The starting design was an 80-residue helical minibinder modelled against an acylphosphatase from Synechococcaceae, with its third and fourth helices facing the target. All structures and outcomes here, including every statement about binding, come from prediction rather than measurement.

Target sequence: MEHGNDPRQLDPSPLGWLPDDPLTTQPRRKTLQGGRELRTNEPRTGEIIERWRLVVEGSVQGVGYREACRGRARELSLSGWVRNTTTGAVQIEAEGRIGSLSDLRIWCEHGPSSARVTQVTSHQIPLTGDDWFEIRR

Starting binder: QHFSFGALASMSPEEKRELLELVRNEDDVMRIFMKAYKYLRRRGMEEEVRELEEFRREMKKEGVSGEEFYRELEEVLSAQ

Structure prediction before any mutation:
């Protein structure tokens, strides 16, 4: 979508993202076909489901990162989990549509306002079929 | 399996050059995809984003390296 907004102004707190901004997914996708039967490796037409592991490094623990991440992941209709690691990082596994996963990763580059993110890495992993997004220990 | 990448191919020469420069020296498919995704999303190029997602899906089926992913993307952007 390209209208009067200038994408080049989308810096760390993209409040200027458009109302239909893909990074701000509507939460009304909870109407599930077959109760998350999409966990097979066989994608349905128009739906590509993957699972990604993300590792977020920086000053990211003790700043509300996990809670903010859960909120964002749920807005994007992703399942999975987020946890702190013993090395000071935040580790995430998220499962859902590629666009939502990509949008979550972009959000992870900033996190909540108290976070100072220095690096985000991600890679695809096998599906596990979580039903919801939760904080884990 | 017929896949059309018409929106990507129809990007302006300047946009194509900018996108390819962002990803030229990447050797990892995820990094290439995310840089391209971010470029297109920032510019509100929704159809191109959808095509990039499909392109990645097709390249994943083939198990391509980052170098192959880059070359195939360059080829799509050069199509008429």
């Amino acid at each position: 979508m390209e209208h009067g907004n200038d994408p080049r102004q989308l810096d760390p707190s993209p409040l200027g993202w458009l109302p239909d901004d893909p990074l701000t997914t509507q939460p009304r996708r909870k109407t599930l076909q077959g109760g998350r039967e999409l966990r097979t490796n066989e994608p349905r037409t128009g739906e590509i489901i993957e699972r990604w592991r993300l590792v977020v490094e920086g000053s990211v623990q003790g700043v509300g990162y996990r809670e903010a991440c859960r909120g964002r992941a749920r807005e994007l209709s992703l399942s999975g989990w987020v946890r702190n690691t013993t090395t000071g990082a935040v580790q995430i596994e998220a499962e859902g549509r590629i666009g939502s996963l990509s949008d979550l990763r972009i959000w992870c580059e900033h996190g909540p306002s108290s976070a100072r993110v220095t690096q985000v890495t991600s890679h695809q992993i096998p599906l596990t079929g979580d039903d919801w997004f939760e904080i884990r220990r | 399996q017929h896949f059309s990448f018409g929106a990507l191919a129809s990007m302006s020469p300047e946009e194509k050059r900018e996108l390819l420069e962002l990803v030229r020296n990447e050797d990892d498919v995820m990094r290439i995809f995310m840089k391209a995704y971010k470029y297109l999303r920032r510019r509100g190029m929704e159809e191109e984003v959808r095509e990039l997602e499909e392109f990645r899906r097709e390249m994943k089926k083939e198990g391509v390296s980052g170098e192959e992913f880059y070359r195939e993307l360059e080829e799509v952007l050069s199509a008429q």

On the binder's third helix, Met30, Phe33, Met34 and Tyr37 covered a target patch that included Trp52, Ile98, Ser102 and Ile106, while Lys38 and Arg41 formed salt bridges with the target's Glu109 and Asp103. On the fourth helix, Arg56 paired with the target's Glu50, Arg57 rested on its Ile48, and Lys60 hydrogen-bonded to its Gln124. Each step below edited the binder and was compared with the parent sequence, meaning the best design up to that point.

Introducing Glu46Trp into the fourth helix sharply decreased predicted affinity. The glutamate had touched only the target's Met1, but with tryptophan there was no reliable bound pose. So small a contact does not explain so large a drop. The edit was discarded.

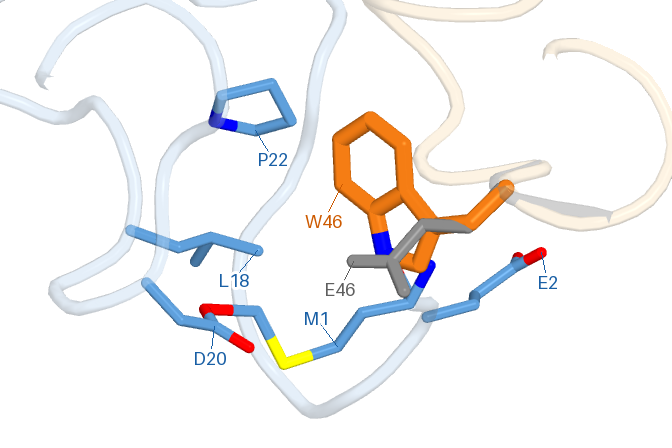
Glu46Trp laid onto the earlier pose near target Met1, Glu2, Leu18, Asp20 and Pro22, with the old side chain gray, the new one orange and target residues blue. Here and below, any dashes link polar atoms that lie close in one sampled model; the text goes by what most predictions agree on, which may be fewer bonds.

The expected effect of Arg57Tyr, further along that helix, was beneficial. Both side chains lay against the target's Ile48, though the pose shifted. An aromatic ring probably makes a better partner for isoleucine than a flexible, charged arginine. Tyr57 entered the parent sequence.

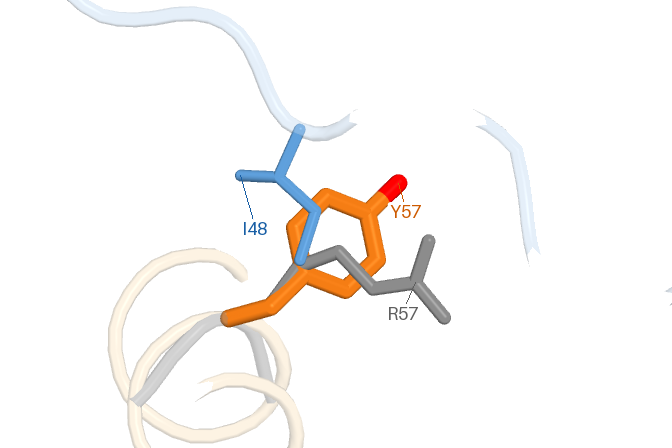
Arg57Tyr beside target Ile48, with the old binder laid onto the new pose.

Next came Tyr37Trp/Glu53Asp, and predicted affinity worsened greatly. Tyr37 had hydrogen-bonded to the target's Asp103 and Gly99 backbone while packing against Ser102 and Ile106; Glu53 had only grazed Ile98 and Gly99. The variant could not be placed with confidence and was dropped. Losing the tyrosine hydroxyl is a plausible cause, but the edits were not tested separately.

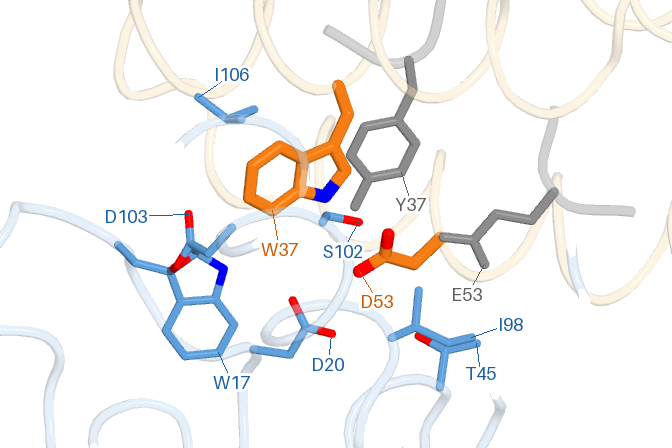
Tyr37Trp/Glu53Asp among target residues including Thr45, Ile98, Ser102, Asp103 and Ile106.

For Phe33Leu, on the third helix, the computed result was much weaker binding. Phenylalanine had leaned on the target's Ile98, and leucine left no dependable pose. Since both are hydrophobic, the ring's reach or flat shape seems to matter here. The parent sequence stayed as it was.

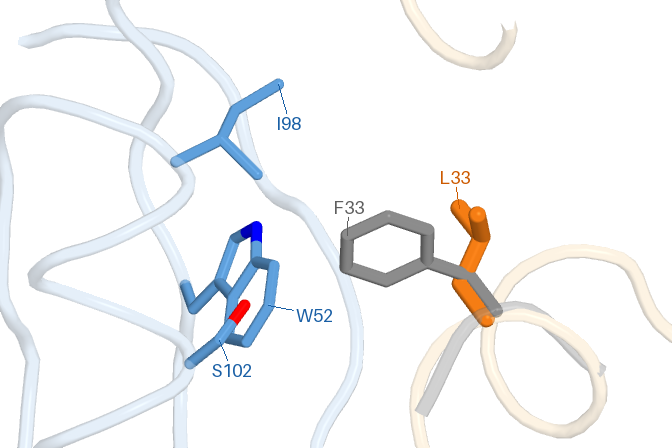
Phe33Leu laid onto the earlier pose near target Trp52, Ile98 and Ser102.

The Glu47Arg edit was predicted to leave affinity about the same. The pose moved, but neither residue at this fourth-helix position made lasting contact with the target, which probably left the charge reversal little to act on. It was not kept.

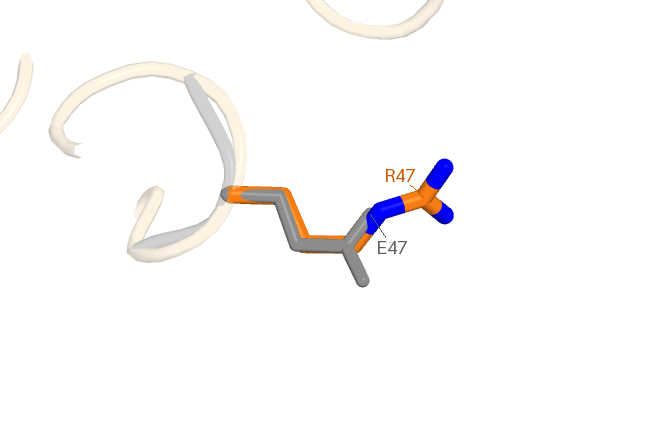
Glu47Arg with the old binder laid onto the new pose and no target residue close enough to draw.

The modelled effect of Arg41Asn/Glu46Met on binding was strongly detrimental. In the parent sequence, Arg41 paired with the target's Asp103 and touched Leu18, while Glu46 had no regular partner. No convincing pose survived, and the pair was rejected. A short, neutral asparagine cannot make that salt bridge, though position 46 may share the blame, having already proved sensitive.

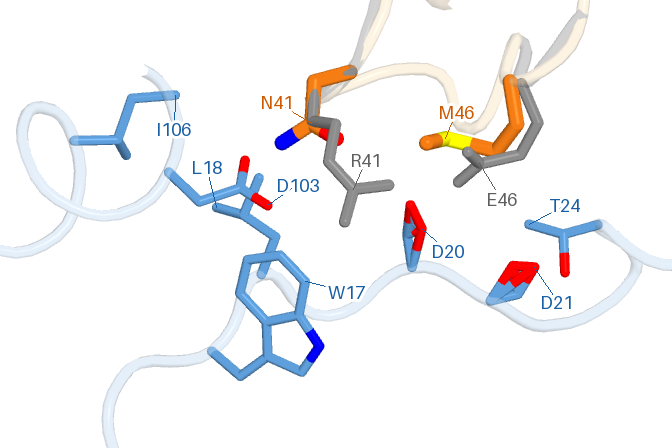
Arg41Asn/Glu46Met laid onto the earlier pose near target residues including Leu18, Asp20, Asp103 and Ile106.

Introducing Phe33Tyr greatly increased predicted affinity. The pose shifted, and packing against the target's Ile98 gave way to a hydrogen bond with its Ser102. Together with the leucine result, this suggests that the site suits an aromatic ring, especially one carrying a hydroxyl out to the serine. Tyr33 was carried forward.

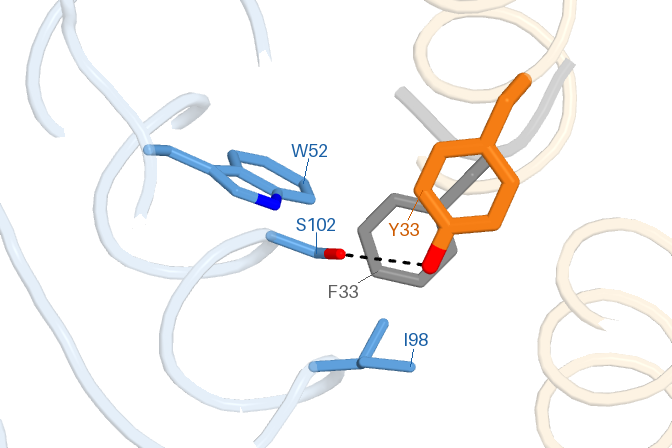
Phe33Tyr near target Trp52, Ile98 and Ser102.

For Met30His, one turn earlier in the helix, the expected effect on affinity was very unfavorable. Histidine kept methionine's contact with the target's Trp52 and added a hydrogen bond to Ser122 in a shifted pose. The contacts alone do not explain the loss; perhaps a flexible, nonpolar chain fits the tryptophan better than a polar ring. Met30 stayed.

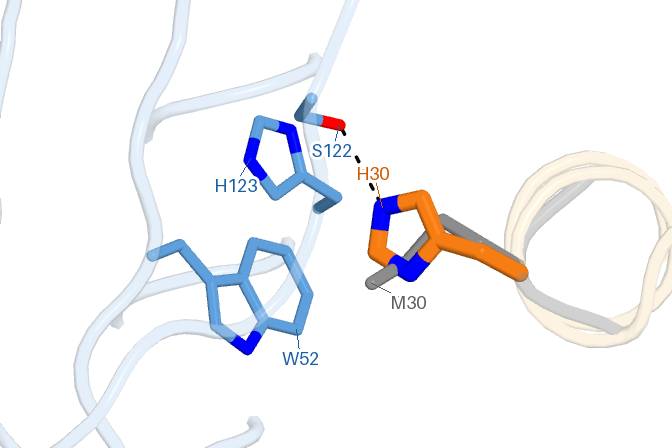
Met30His near target Trp52, Ser122 and His123, with the old binder laid onto the new pose.

With Arg41Gln/Glu53Arg, predicted affinity fell steeply. Arg41 had been paired with the target's Asp103 and Glu53 had rested on Ile98, but the variant had no trustworthy pose. Again the salt bridge was removed, and again a second edit clouded the cause. Neither edit was retained.

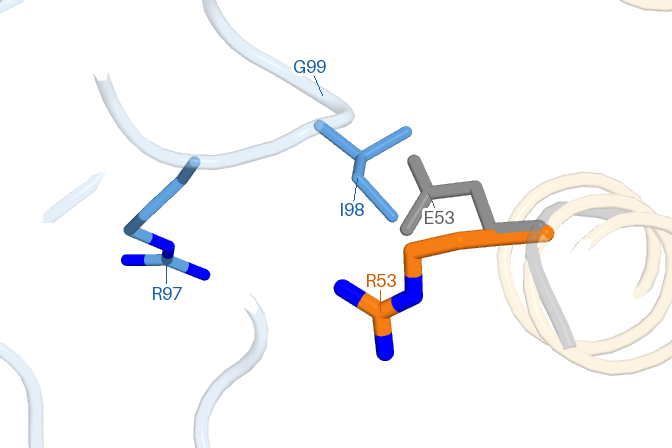
Glu53Arg laid onto the earlier pose near target Arg97, Ile98 and Gly99.

Met34Gln, in the middle of the third helix's binding face, gave far weaker computed binding. Methionine had touched the target's Trp52, Ser102, Arg105 and Ile106. In a shifted pose, glutamine lost Trp52 and Ile106 but hydrogen-bonded to the Ser102 backbone, and the binder's Glu53 gained a hydrogen bond to the target's Gly99 backbone. These polar gains apparently could not replace the hydrophobic packing, and Met34 remained.

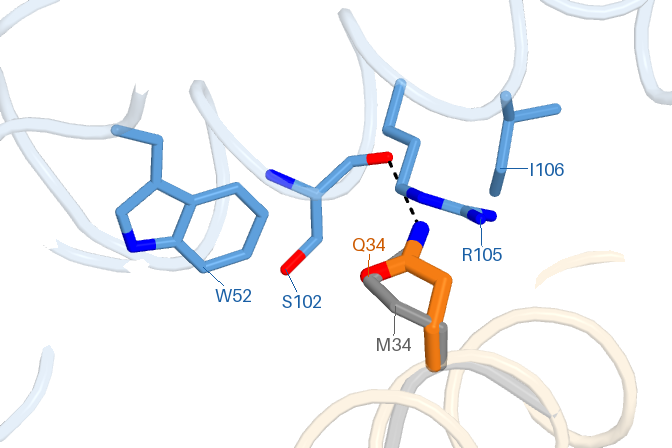
Met34Gln near target Trp52, Ser102, Arg105 and Ile106, with the old binder laid onto the new pose.

The Met34Trp/Tyr57Ala pair severely compromised predicted affinity. It replaced both the methionine nestled between the target's Trp52 and Ile106 and the ring covering Ile48, and no credible pose emerged. Tryptophan may be too bulky for the first site, alanine too small for the second, or both. The pair was set aside.

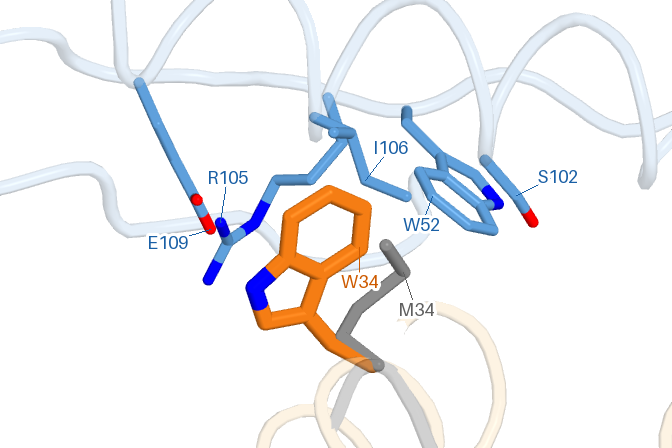
Met34Trp laid onto the earlier pose near target Trp52, Ser102, Arg105, Ile106 and Glu109.

The modelled effect of Glu53Ile/Glu54Leu on binding was highly favorable. Glu53 had touched the target's Ile98, and Glu54 had no steady contact. After a shift in pose, Ile53 packed against both Ile98 and Thr45, while Leu54 and the binder's unchanged Arg50 also met Thr45. Trading two charges for branched hydrocarbons probably let the fourth helix settle onto this largely nonpolar surface. The credit belongs to the pair, and both joined the parent sequence.

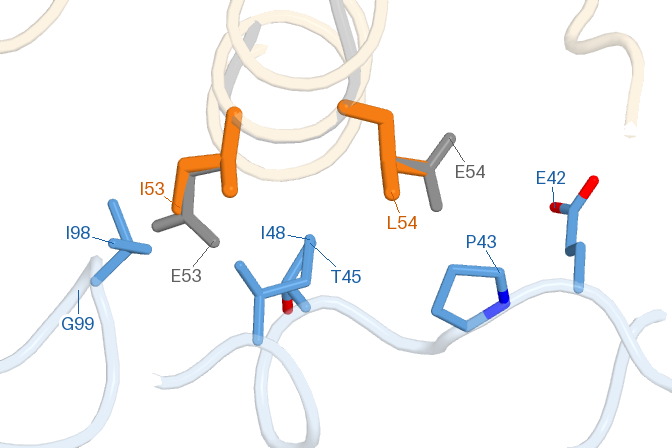
Glu53Ile/Glu54Leu near target residues including Thr45, Ile48 and Ile98, with the old binder laid onto the new pose.

Introducing Ser10Lys into the first helix left predicted affinity essentially unchanged. Although the pose shifted, neither serine nor lysine engaged the target consistently, so the edit was not adopted.

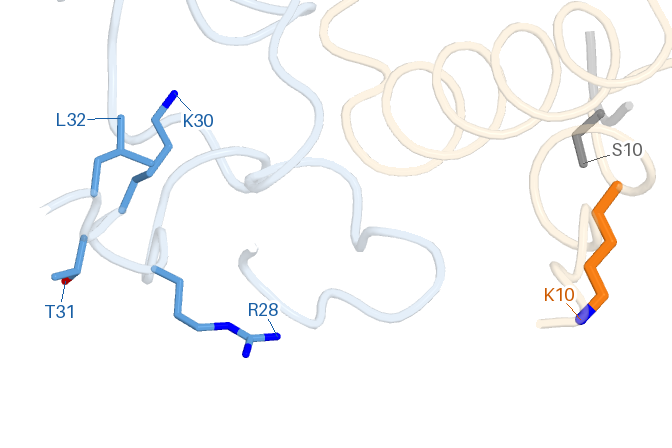
Ser10Lys with target Arg28, Lys30, Thr31 and Leu32.

For Ser10Gln, little effect on affinity was expected either. The pose moved again, and glutamine likewise found no stable partner, suggesting that this position lies outside the working interface. Ser10 stayed.

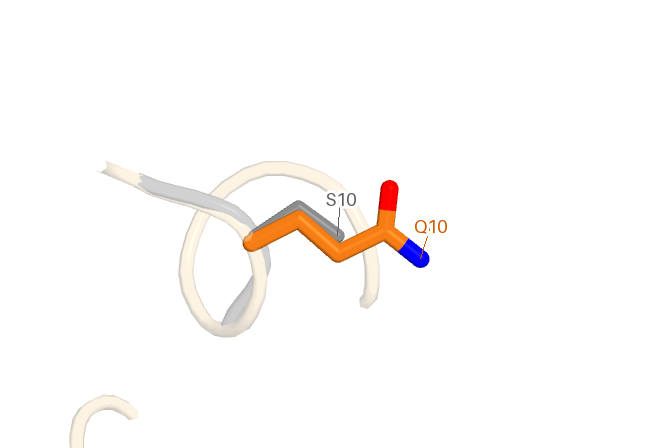
Ser10Gln with the old binder laid onto the new pose and no target residue close enough to draw.

Then came Arg41Trp, and predicted affinity worsened markedly. Tryptophan exchanged the salt bridge with the target's Asp103 for packing against Leu15, Leu18 and Ile106. As the pose shifted, the binder's Met30 lost the target's Ser122 and Met34 lost Ile106. This single edit shows that Arg41 mattered in the model, and all three replacements fit the inference that Asp103 needs a positive partner. The arginine was kept.

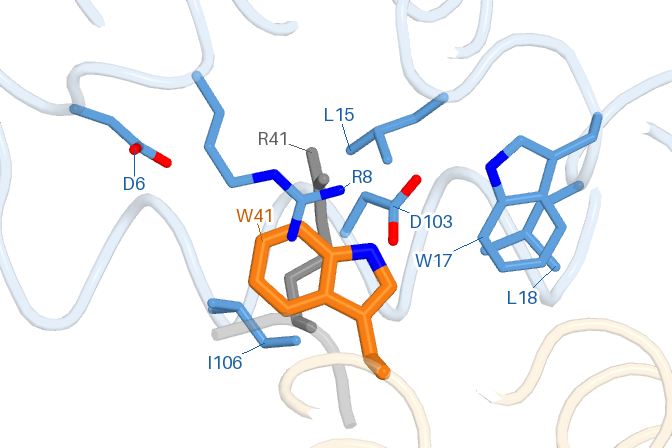
Arg41Trp near target residues including Leu15, Leu18, Asp103 and Ile106.

For Ile53Val/Lys60Phe, both on the fourth helix, computed binding was weaker. Valine still touched the target's Thr45 and Ile98, but the pose shifted and the binder's Arg50 came off Thr45. Lys60 had made a salt bridge with the target's Glu50 and a hydrogen bond to Gln124, whereas phenylalanine merely brushed Gln124. Either the smaller valine or a nonpolar ring in polar surroundings could be responsible. Neither was adopted.

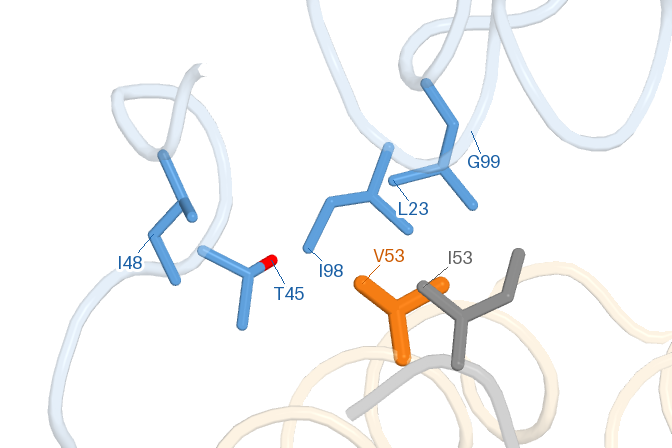
Ile53Val near target residues including Thr45, Ile48, Ile98 and Gly99.

The Lys60Asn/Gln80Val pair largely spared predicted affinity. In a shifted pose, asparagine only skimmed the target's Glu50 and Gln124, and the binder's terminal residue 80 had no steady contact in either form. Lysine's salt bridge and hydrogen bond therefore look dispensable, which suggests that their loss alone did not cause the previous drop. The parent sequence was unchanged.

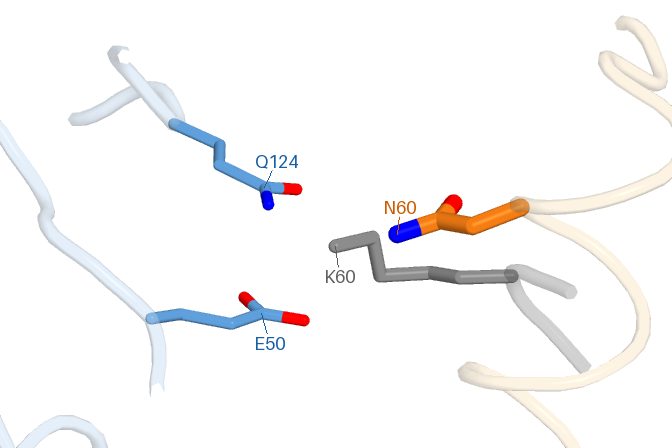
Lys60Asn near target Glu50 and Gln124.

The modelled effect of Phe3Met on binding was roughly neutral. Phenylalanine, in the binder's opening loop, had rested on the target's Glu42 and Pro43; methionine lost those contacts as the pose moved. That peripheral packing seems to contribute little, and the edit was not kept.

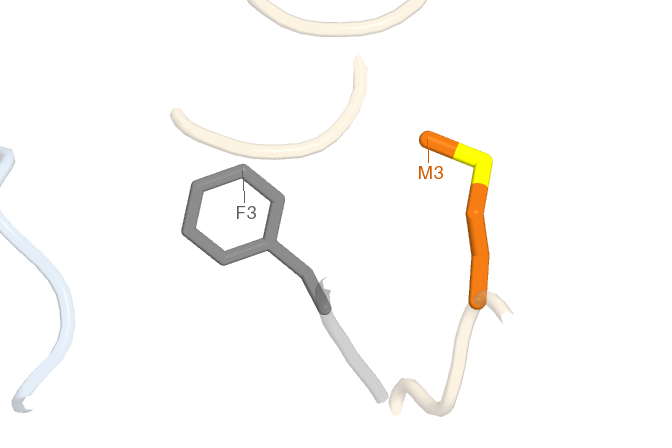
Phe3Met with the old binder laid onto the new pose and no target residue close enough to draw.

The best design overall was the one produced by the twelfth step, carrying Phe33Tyr/Glu53Ile/Glu54Leu/Arg57Tyr. Its interface was predicted with confidence, and its computed binding was far better than that of the starting design.

Final binder: QHFSFGALASMSPEEKRELLELVRNEDDVMRIYMKAYKYLRRRGMEEEVRELILFRYEMKKEGVSGEEFYRELEEVLSAQ

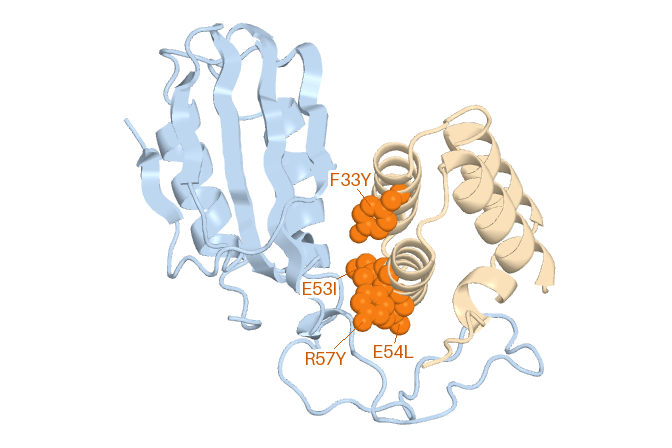
The final complex, with the target pale blue, the binder pale orange and side chains that differ from the start shown as orange spheres.

For this target, the predictions favor a third helix that combines nonpolar packing with a few well-placed polar groups. That means methionines at binder positions 30 and 34 against the target's Trp52, with Met34 also reaching Ile106, tyrosine at 33 to hydrogen-bond with Ser102, and arginine at 41 to pair with Asp103. Tyr37, which bonds to the target's Asp103 and Gly99 backbone, looks worth preserving, although it was never changed alone. On the fourth helix, they favor isoleucine and leucine together at 53 and 54 over the target's Thr45 and Ile98, and tyrosine at 57 over Ile48. The binder's Lys38 and Arg56 retained their salt bridges but went untested, while positions 3, 10, 47 and 80 tolerated the edits tried, as did 60 with asparagine.

The predictions argue against polar replacements for the two methionines, even ones that add hydrogen bonds, and against removing the ring at 33, giving up the charge at 41 or placing tryptophan at 46.